The target is a fibronectin type-III domain from the human collagen alpha-1(VII) chain.

Target sequence: PVTDLQATELPGQRVRVSWSPVPGATQYRIIVRSTQGVERTLVLPGSQTAFDLDDVQAGLSYTVRVSARVGPREGSASVLTVRREPET

Starting nanobody: QVQLVESGGGSVQAGGSLRLSCAASGQISSIFVLGWFRQAPGKEREGVAALLPEFGETYYADSVKGRFTVSLDNAKNTVYLQMNSLKPEDTALYYCAASLLTIVNIMDPNSYDYWGQGTQVTVSA

Backbone model:
């Protein structure tokens, strides 16, 4: 599994997600799902260890699963979850 | 402020079962993630299971999948860890943890801000 999976809030309702490089990784698979059930899949090259989660809506929560592919094998996913408090 | 109190630890022979309980009190409606962690002598604290109430989802460390089940009883504000098919390698001090943070790596102990005192589980061969 990937290590140091973390996130920071950015201006404009965005969250930057990052992790430590996995030796030999050829791809990373990212699955983002919201509490409303919308799911998106991203596939990144092994050279990329970060992405920005855009359009984080107030009042929703998200799970972000990241797994690495090394050759033909894909490792277990690491999971980070984010909640966005409702605006008042 | 959240208080967590574990119970249910003990000694059991390999292959046996135990159920741990974690009673939560205080600002429990603010909890984002609930987790179970364990620490064996000479090792770092490691994530065992996590429960995400808003999603109704549970996650497990690979070493315990199929053997351990985490659940939540909302009426009693109590989290359970059912441990089946126990092995000597499961011997550890088990902790219940809660996170009120907005960003949580569910298996990382640094993502949790409230902890119970721990309950010992000992599995003999």
């Amino acid at each position: 599994p990937v290590t140091d999976l973390q996130a920071t809030e950015l201006p404009g309702q965005r969250v930057r997600v990052s992790w430590s490089p996995v030796p030999g990784a050829t791809q990373y698979r990212i699955i983002v799902r919201s509490t409303q059930g919308v799911e998106r899949t991203l596939v990144l090259p092994g050279s990329q260890t970060a992405f920005d989660l855009d359009d984080v809506q107030a009042g929703l929560s998200y799970t972000v699963r990241v797994s690495a592919r090394v050759g033909p094998r894909e490792g277990s996913a690491s999971v980070l979850t984010v909640r966005r408090e409702p605006e008042t | 402020q959240v208080q967590l109190v574990e119970s249910g630890g003990g000694s059991v022979q390999a292959g046996g079962s135990l159920r741990l309980s974690c009673a939560a009190s205080g600002q429990i409606s603010s909890i984002f993630v609930l987790g179970w962690f364990r620490q064996a002598p000479g090792k770092e604290r490691e994530g065992v299971a996590a429960l995400l109430p808003e999603f109704g989802e549970t996650y497990y460390a690979d070493s315990v999948k199929g053997r351990f089940t985490v659940s939540l009883d909302n009426a009693k504000n109590t989290v359970y860890l059912q441990m089946n098919s126990l092995k000597p390698e499961d011997t550890a001090l088990y902790y219940c943890a809660a996170s009120l943070l907005t960003i949580v790596n569910i298996m990382d102990p640094n993502s949790y801000d409230y902890w119970g005192q721990g309950t010992q589980v000992t599995v003999s061969a």

Both chains are numbered sequentially, without an antibody numbering scheme. The site lies mainly on the target's strands, including Val79 to Arg83 and Ser61 to Arg65. The nanobody's CDR3 loop forms backbone hydrogen bonds along the first stretch, with CDR1 and CDR2 making contacts nearby.

All structures and binding effects here are computed, not measured. Each variant alters the nanobody and is compared with the current lead, initially the starting design.

## Variant 1

What does Phe55→Met do in CDR2?

Result: Predicted affinity decreases. Phenylalanine rests against the target's Thr35, Ser61, Tyr62 and Thr63. Methionine shifts toward Arg33 and Ser34, giving up Ser61 and Tyr62, while the binder's Glu54 gains contact with Thr35. A flexible chain probably covers this patch less well than a flat ring.

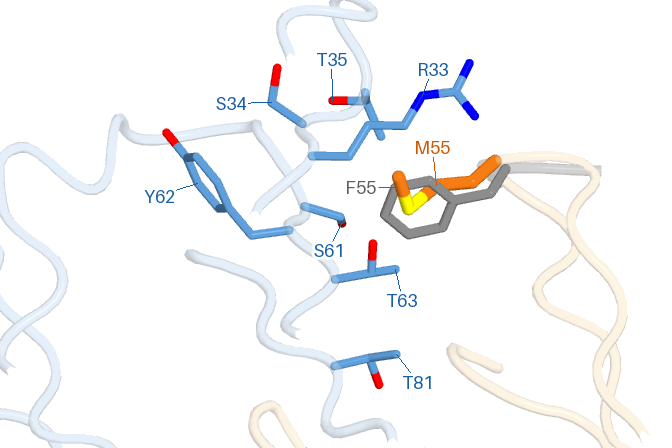
Phe55→Met near target Thr35 and Ser61 to Thr63, with the old side chain gray, the new one orange and target residues blue. Here and below, any dashes link polar atoms that lie close in one sampled model; a bond that most other predictions lack is treated as absent in the text.

## Variant 2

How does Asn105→Trp fare in CDR3?

Result: It ranks far worse. Asparagine hydrogen-bonds to the backbone of the target's Leu5, whereas the tryptophan variant cannot be placed reliably. The large ring may be a poor fit for a small polar group's place.

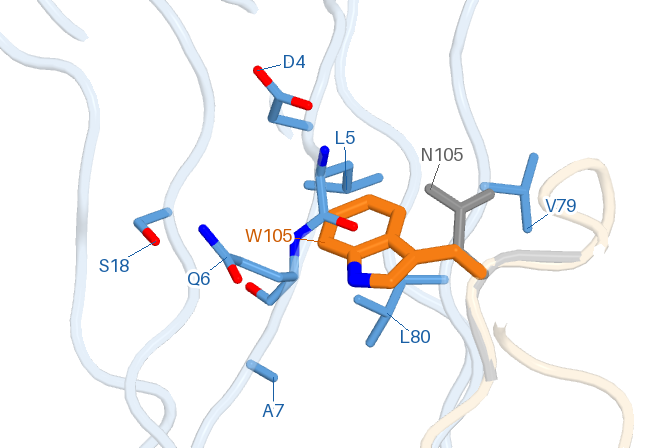
Asn105→Trp laid onto the earlier pose, near target Leu5, Gln6 and Ala7.

## Variant 3

What follows from Ser30→Thr/Phe32→Tyr/Tyr59→Arg, across CDR1 and CDR2?

Result: Predicted affinity is much lower, and the binding mode becomes uncertain. In the lead, Ser30 makes a backbone hydrogen bond to target Arg83, Phe32 lies beside that arginine, and Tyr59 contacts target Arg65 and Val79. An arginine near Arg65 could be repelled, but no single substitution can be blamed.

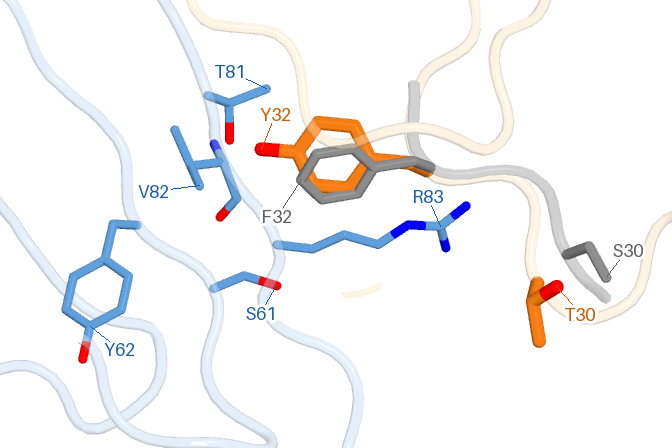
Phe32→Tyr and Ser30→Thr laid onto the earlier pose, near target Ser61 and Thr81 to Arg83.

## Variant 4

What is the effect of Phe32→Leu in CDR1?

Result: The variant ranks worse. Phenylalanine spans the target's Ser61, Thr81, Val82 and Arg83, while leucine retains only Thr81 and Arg83. Hydrophobicity alone seems insufficient without the ring's reach across neighboring strands.

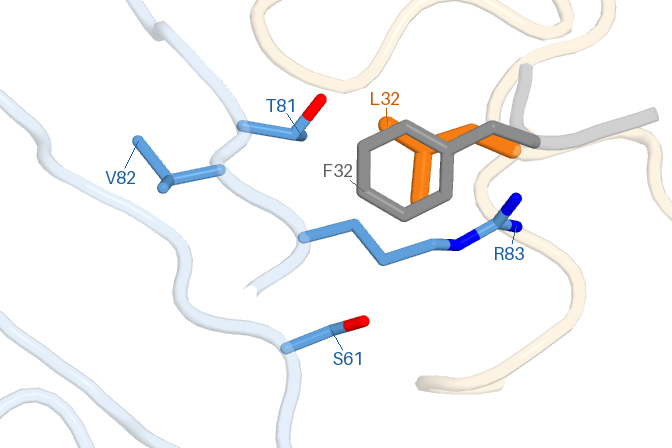
Phe32→Leu beside target Ser61, Thr81, Val82 and Arg83.

## Variant 5

How does the design respond to Leu100→Pro in CDR3?

Result: Predicted affinity decreases sharply. Position 100 keeps its backbone hydrogen bond to target Arg83, but the binder's Ser30 loses its own. Proline restricts backbone geometry and may disturb how the loops sit together.

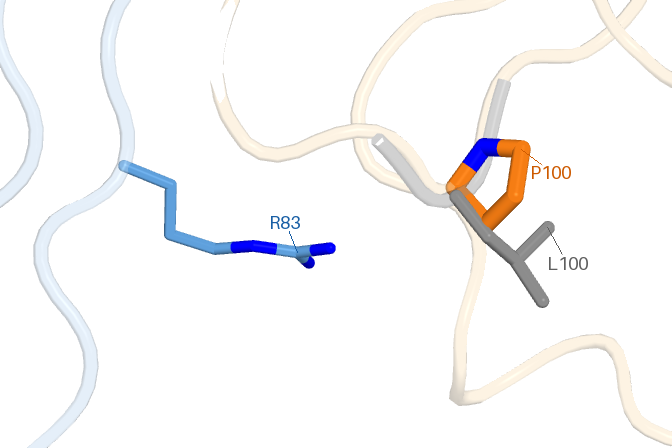
Leu100→Pro beside target Arg83.

## Variant 6

What happens with Ile103→Met in CDR3?

Result: Predicted affinity increases, making this the current lead. Isoleucine touches the target's Ala7, Leu80 and Val82, and methionine keeps Ala7 and Val82. The contacts do not explain the gain, though an unbranched chain may settle more easily on this nonpolar surface.

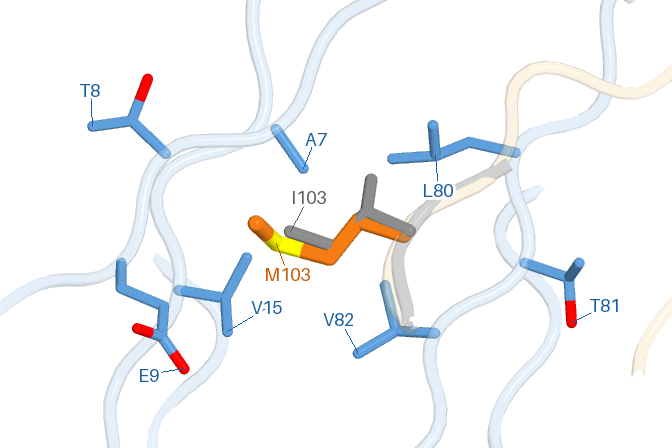
Ile103→Met near target Ala7, Leu80 and Val82.

## Variant 7

Where does Leu52→Tyr, in CDR2, leave the design?

Result: It ranks far below the lead. Leucine sits against target Thr81, but tyrosine yields no dependable pose. There may be too little room for its ring and hydroxyl.

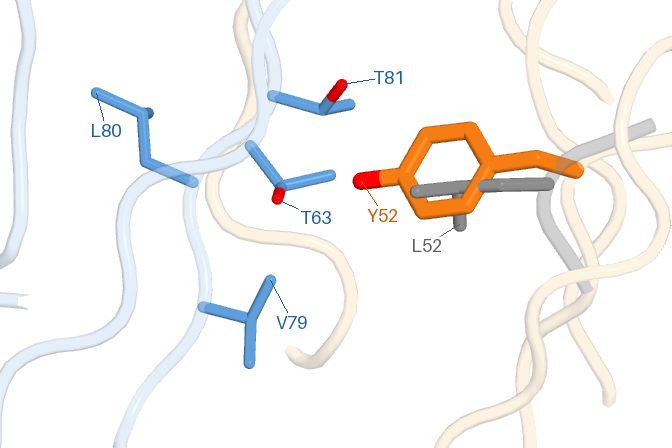
Leu52→Tyr laid onto the earlier pose, near target Thr63 and Thr81.

## Variant 8

What comes of Ile106→Val in CDR3?

Result: Predicted affinity is essentially unchanged, and the lead keeps isoleucine. Both residues touch target Val79 and pair with its backbone, so isoleucine's extra carbon appears to add little.

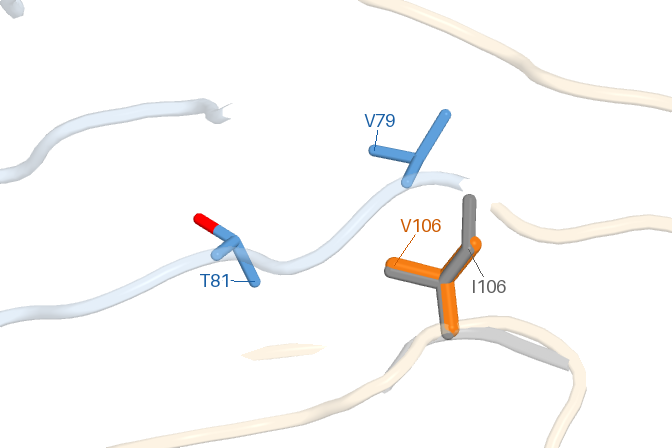
Ile106→Val beside target Val79 and Thr81.

## Variant 9

How does Leu52→Lys compare in CDR2?

Result: Predicted affinity is far lower. Leucine's contact with target Thr81 gives way to an unresolved binding mode, and burying a charge here could be costly. Together with the tyrosine variant, this suggests a need for a compact, nonpolar side chain.

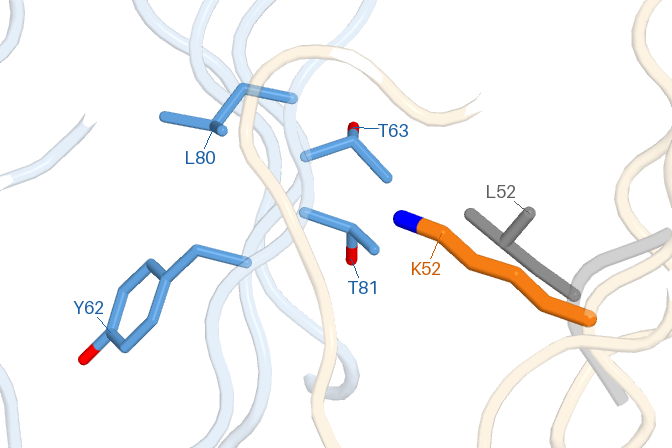
Leu52→Lys laid onto the earlier pose, near target Thr63 and Thr81.

## Variant 10

What does Phe55→Thr bring to CDR2?

Result: The design ranks much worse. In the current lead, the ring covers target Ser34, Thr35 and Ser61 to Thr63, whereas threonine only grazes Thr35. The loss exceeds that with methionine, consistent with a patch that needs broad coverage.

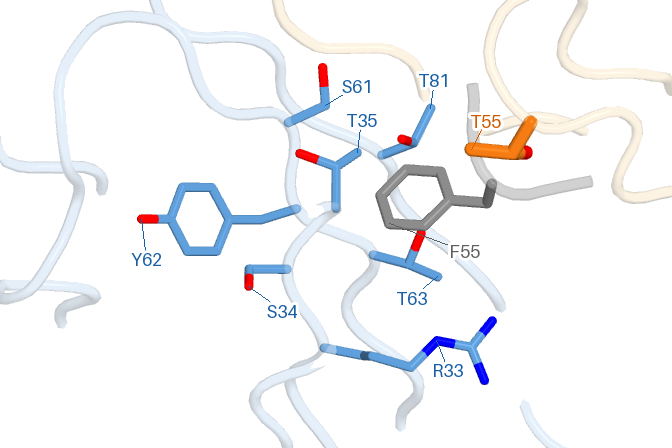
Phe55→Thr near target Ser34, Thr35 and Ser61 to Thr63.

## Variant 11

What is the outcome of Thr102→Asn in CDR3?

Result: It ranks better and becomes the current lead, with Met103 retained. Asparagine preserves threonine's backbone pairing and packing with target Arg83 and adds a further hydrogen bond to it. The amide's longer polar reach plausibly accounts for the gain.

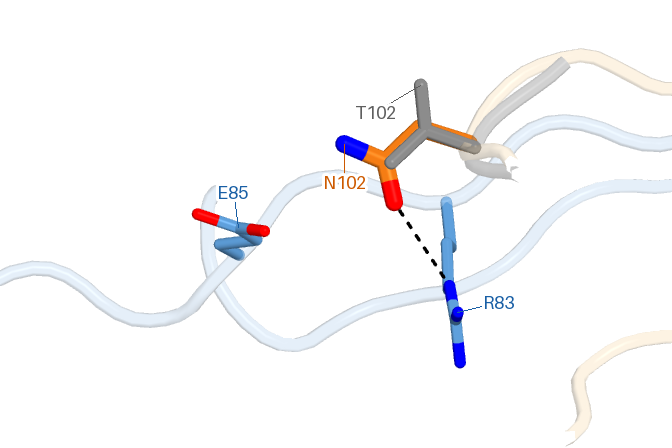
Thr102→Asn near target Arg83 and Glu85.

## Variant 12

How does Phe32→Ile/Phe55→Asn/Leu101→Trp perform, across the CDRs?

Result: Predicted affinity decreases steeply, with no trustworthy placement on the target. The rings flanking target Ser61 are both removed, and a bulky one replaces a leucine that only brushes Arg83. Earlier losses at 32 and 55 make those positions suspects, although the effects cannot be separated.

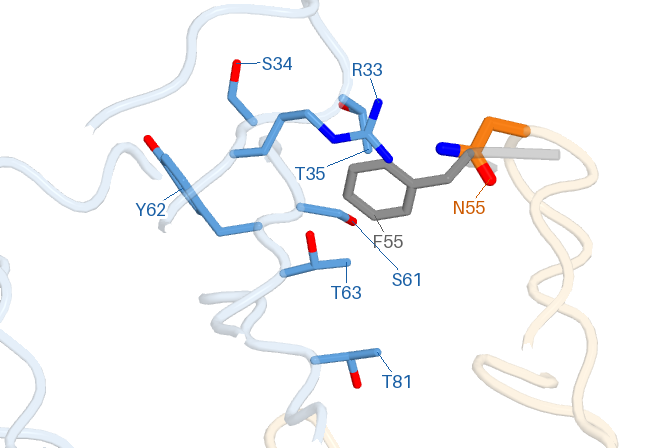
Phe55→Asn near target Thr35 and Ser61 to Thr63.

## Variant 13

What happens with Glu54→Asp/Leu101→Arg/Pro109→Arg, in CDR2 and CDR3?

Result: Predicted affinity is higher, and all three substitutions join the current lead. Aspartate keeps glutamate's hydrogen bond to target Ser61 and now nestles against that serine instead of Thr35. Position 101 still only skims target Arg83, and 109 has no persistent target contact before or after. The shorter acid may fit more snugly, but credit belongs to the combination.

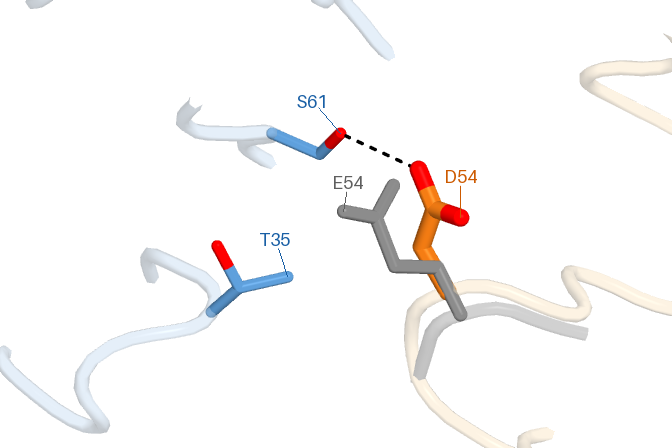
Glu54→Asp beside target Thr35 and Ser61.

## Variant 14

What does Ile31→Phe do in CDR1?

Result: This variant ranks worse. Isoleucine lightly touches target Arg83, while phenylalanine finds no lasting contact, and the binder's Ser30 loses its backbone hydrogen bond to Arg83. The larger residue may shift the loop.

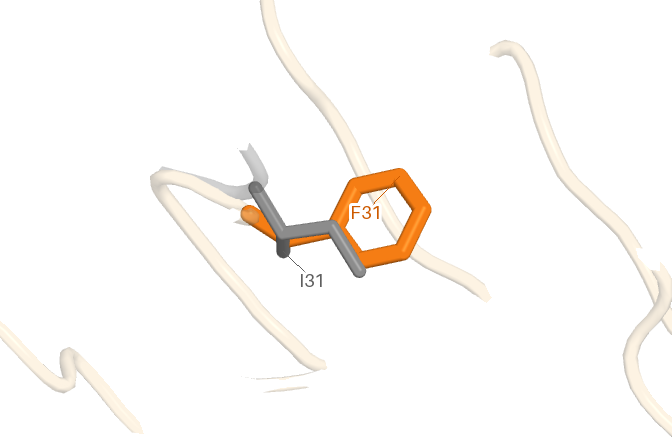
Ile31→Phe, with no target residue close enough to be drawn.

## Variant 15

How does Val104→Ala fare in CDR3?

Result: Predicted affinity is lower. Backbone pairing with target Thr81 survives, but the binder's Phe32 loses contact with target Ser61. Valine may help support that ring, and its branched shape suits an extended backbone.

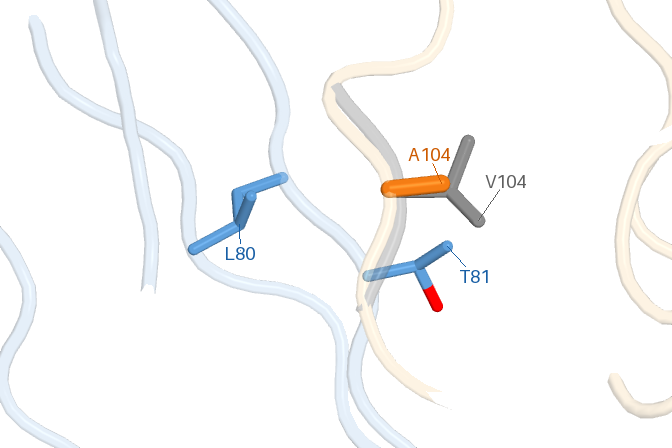
Val104→Ala beside target Leu80 and Thr81.

## Variant 16

What follows from Asn105→Ile in CDR3?

Result: Predicted affinity decreases. Isoleucine leans against target Leu5 and Gln6 but cannot make asparagine's hydrogen bond to the Leu5 backbone. As with tryptophan, a more hydrophobic side chain seems a poor substitute for the small amide.

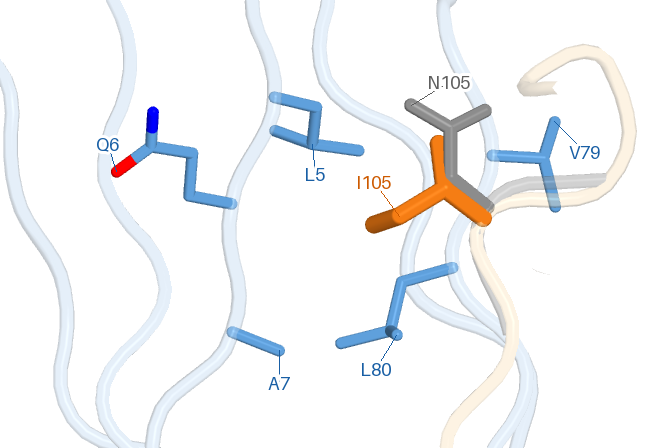
Asn105→Ile near target Leu5 and Gln6.

## The final design

Variant 13 is the best overall, carrying Glu54→Asp/Leu101→Arg/Thr102→Asn/Ile103→Met/Pro109→Arg. It ranks far better than the start, with a confidently predicted interface.

Final sequence: QVQLVESGGGSVQAGGSLRLSCAASGQISSIFVLGWFRQAPGKEREGVAALLPDFGETYYADSVKGRFTVSLDNAKNTVYLQMNSLKPEDTALYYCAASLRNMVNIMDRNSYDYWGQGTQVTVSA

In this model, the binder's Met103 reaches target Thr8, Glu9 and Val15 as well as Ala7 and Val82. Its Tyr59 still touches Val79 but no longer hydrogen-bonds to Arg65.

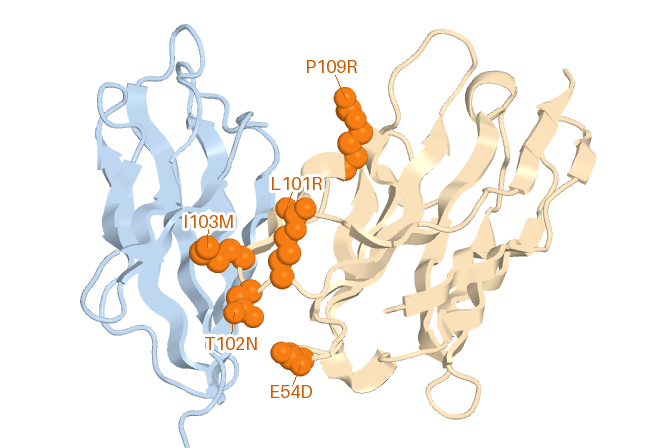
The final complex, with the target pale blue, the binder pale orange and side chains that differ from the start as orange spheres.

## What this target wants

The predictions favor a CDR3 whose residues 102, 104 and 106 pair with the backbone of target Arg83, Thr81 and Val79. Along that loop, they prefer asparagine at 102 and 105 for hydrogen bonding, flexible methionine at 103, valine at 104, and either isoleucine or valine at 106.

Elsewhere on the binder, they favor phenylalanine at 32 and 55 for broad coverage and compact leucine at 52. Aspartate at 54 is supported only in combination with Arg101 and Arg109. The binder's Glu57 salt bridge to Arg33 and Asp62 hydrogen bond to Ser76 persist but are untested.

The changes to avoid are nonaromatic replacements at 32 or 55, bulk or charge at 52, alanine at 104 and hydrophobic residues at 105. Proline at 100 and phenylalanine at 31 are also disfavored, each costing the binder's Ser30 its hydrogen bond to target Arg83.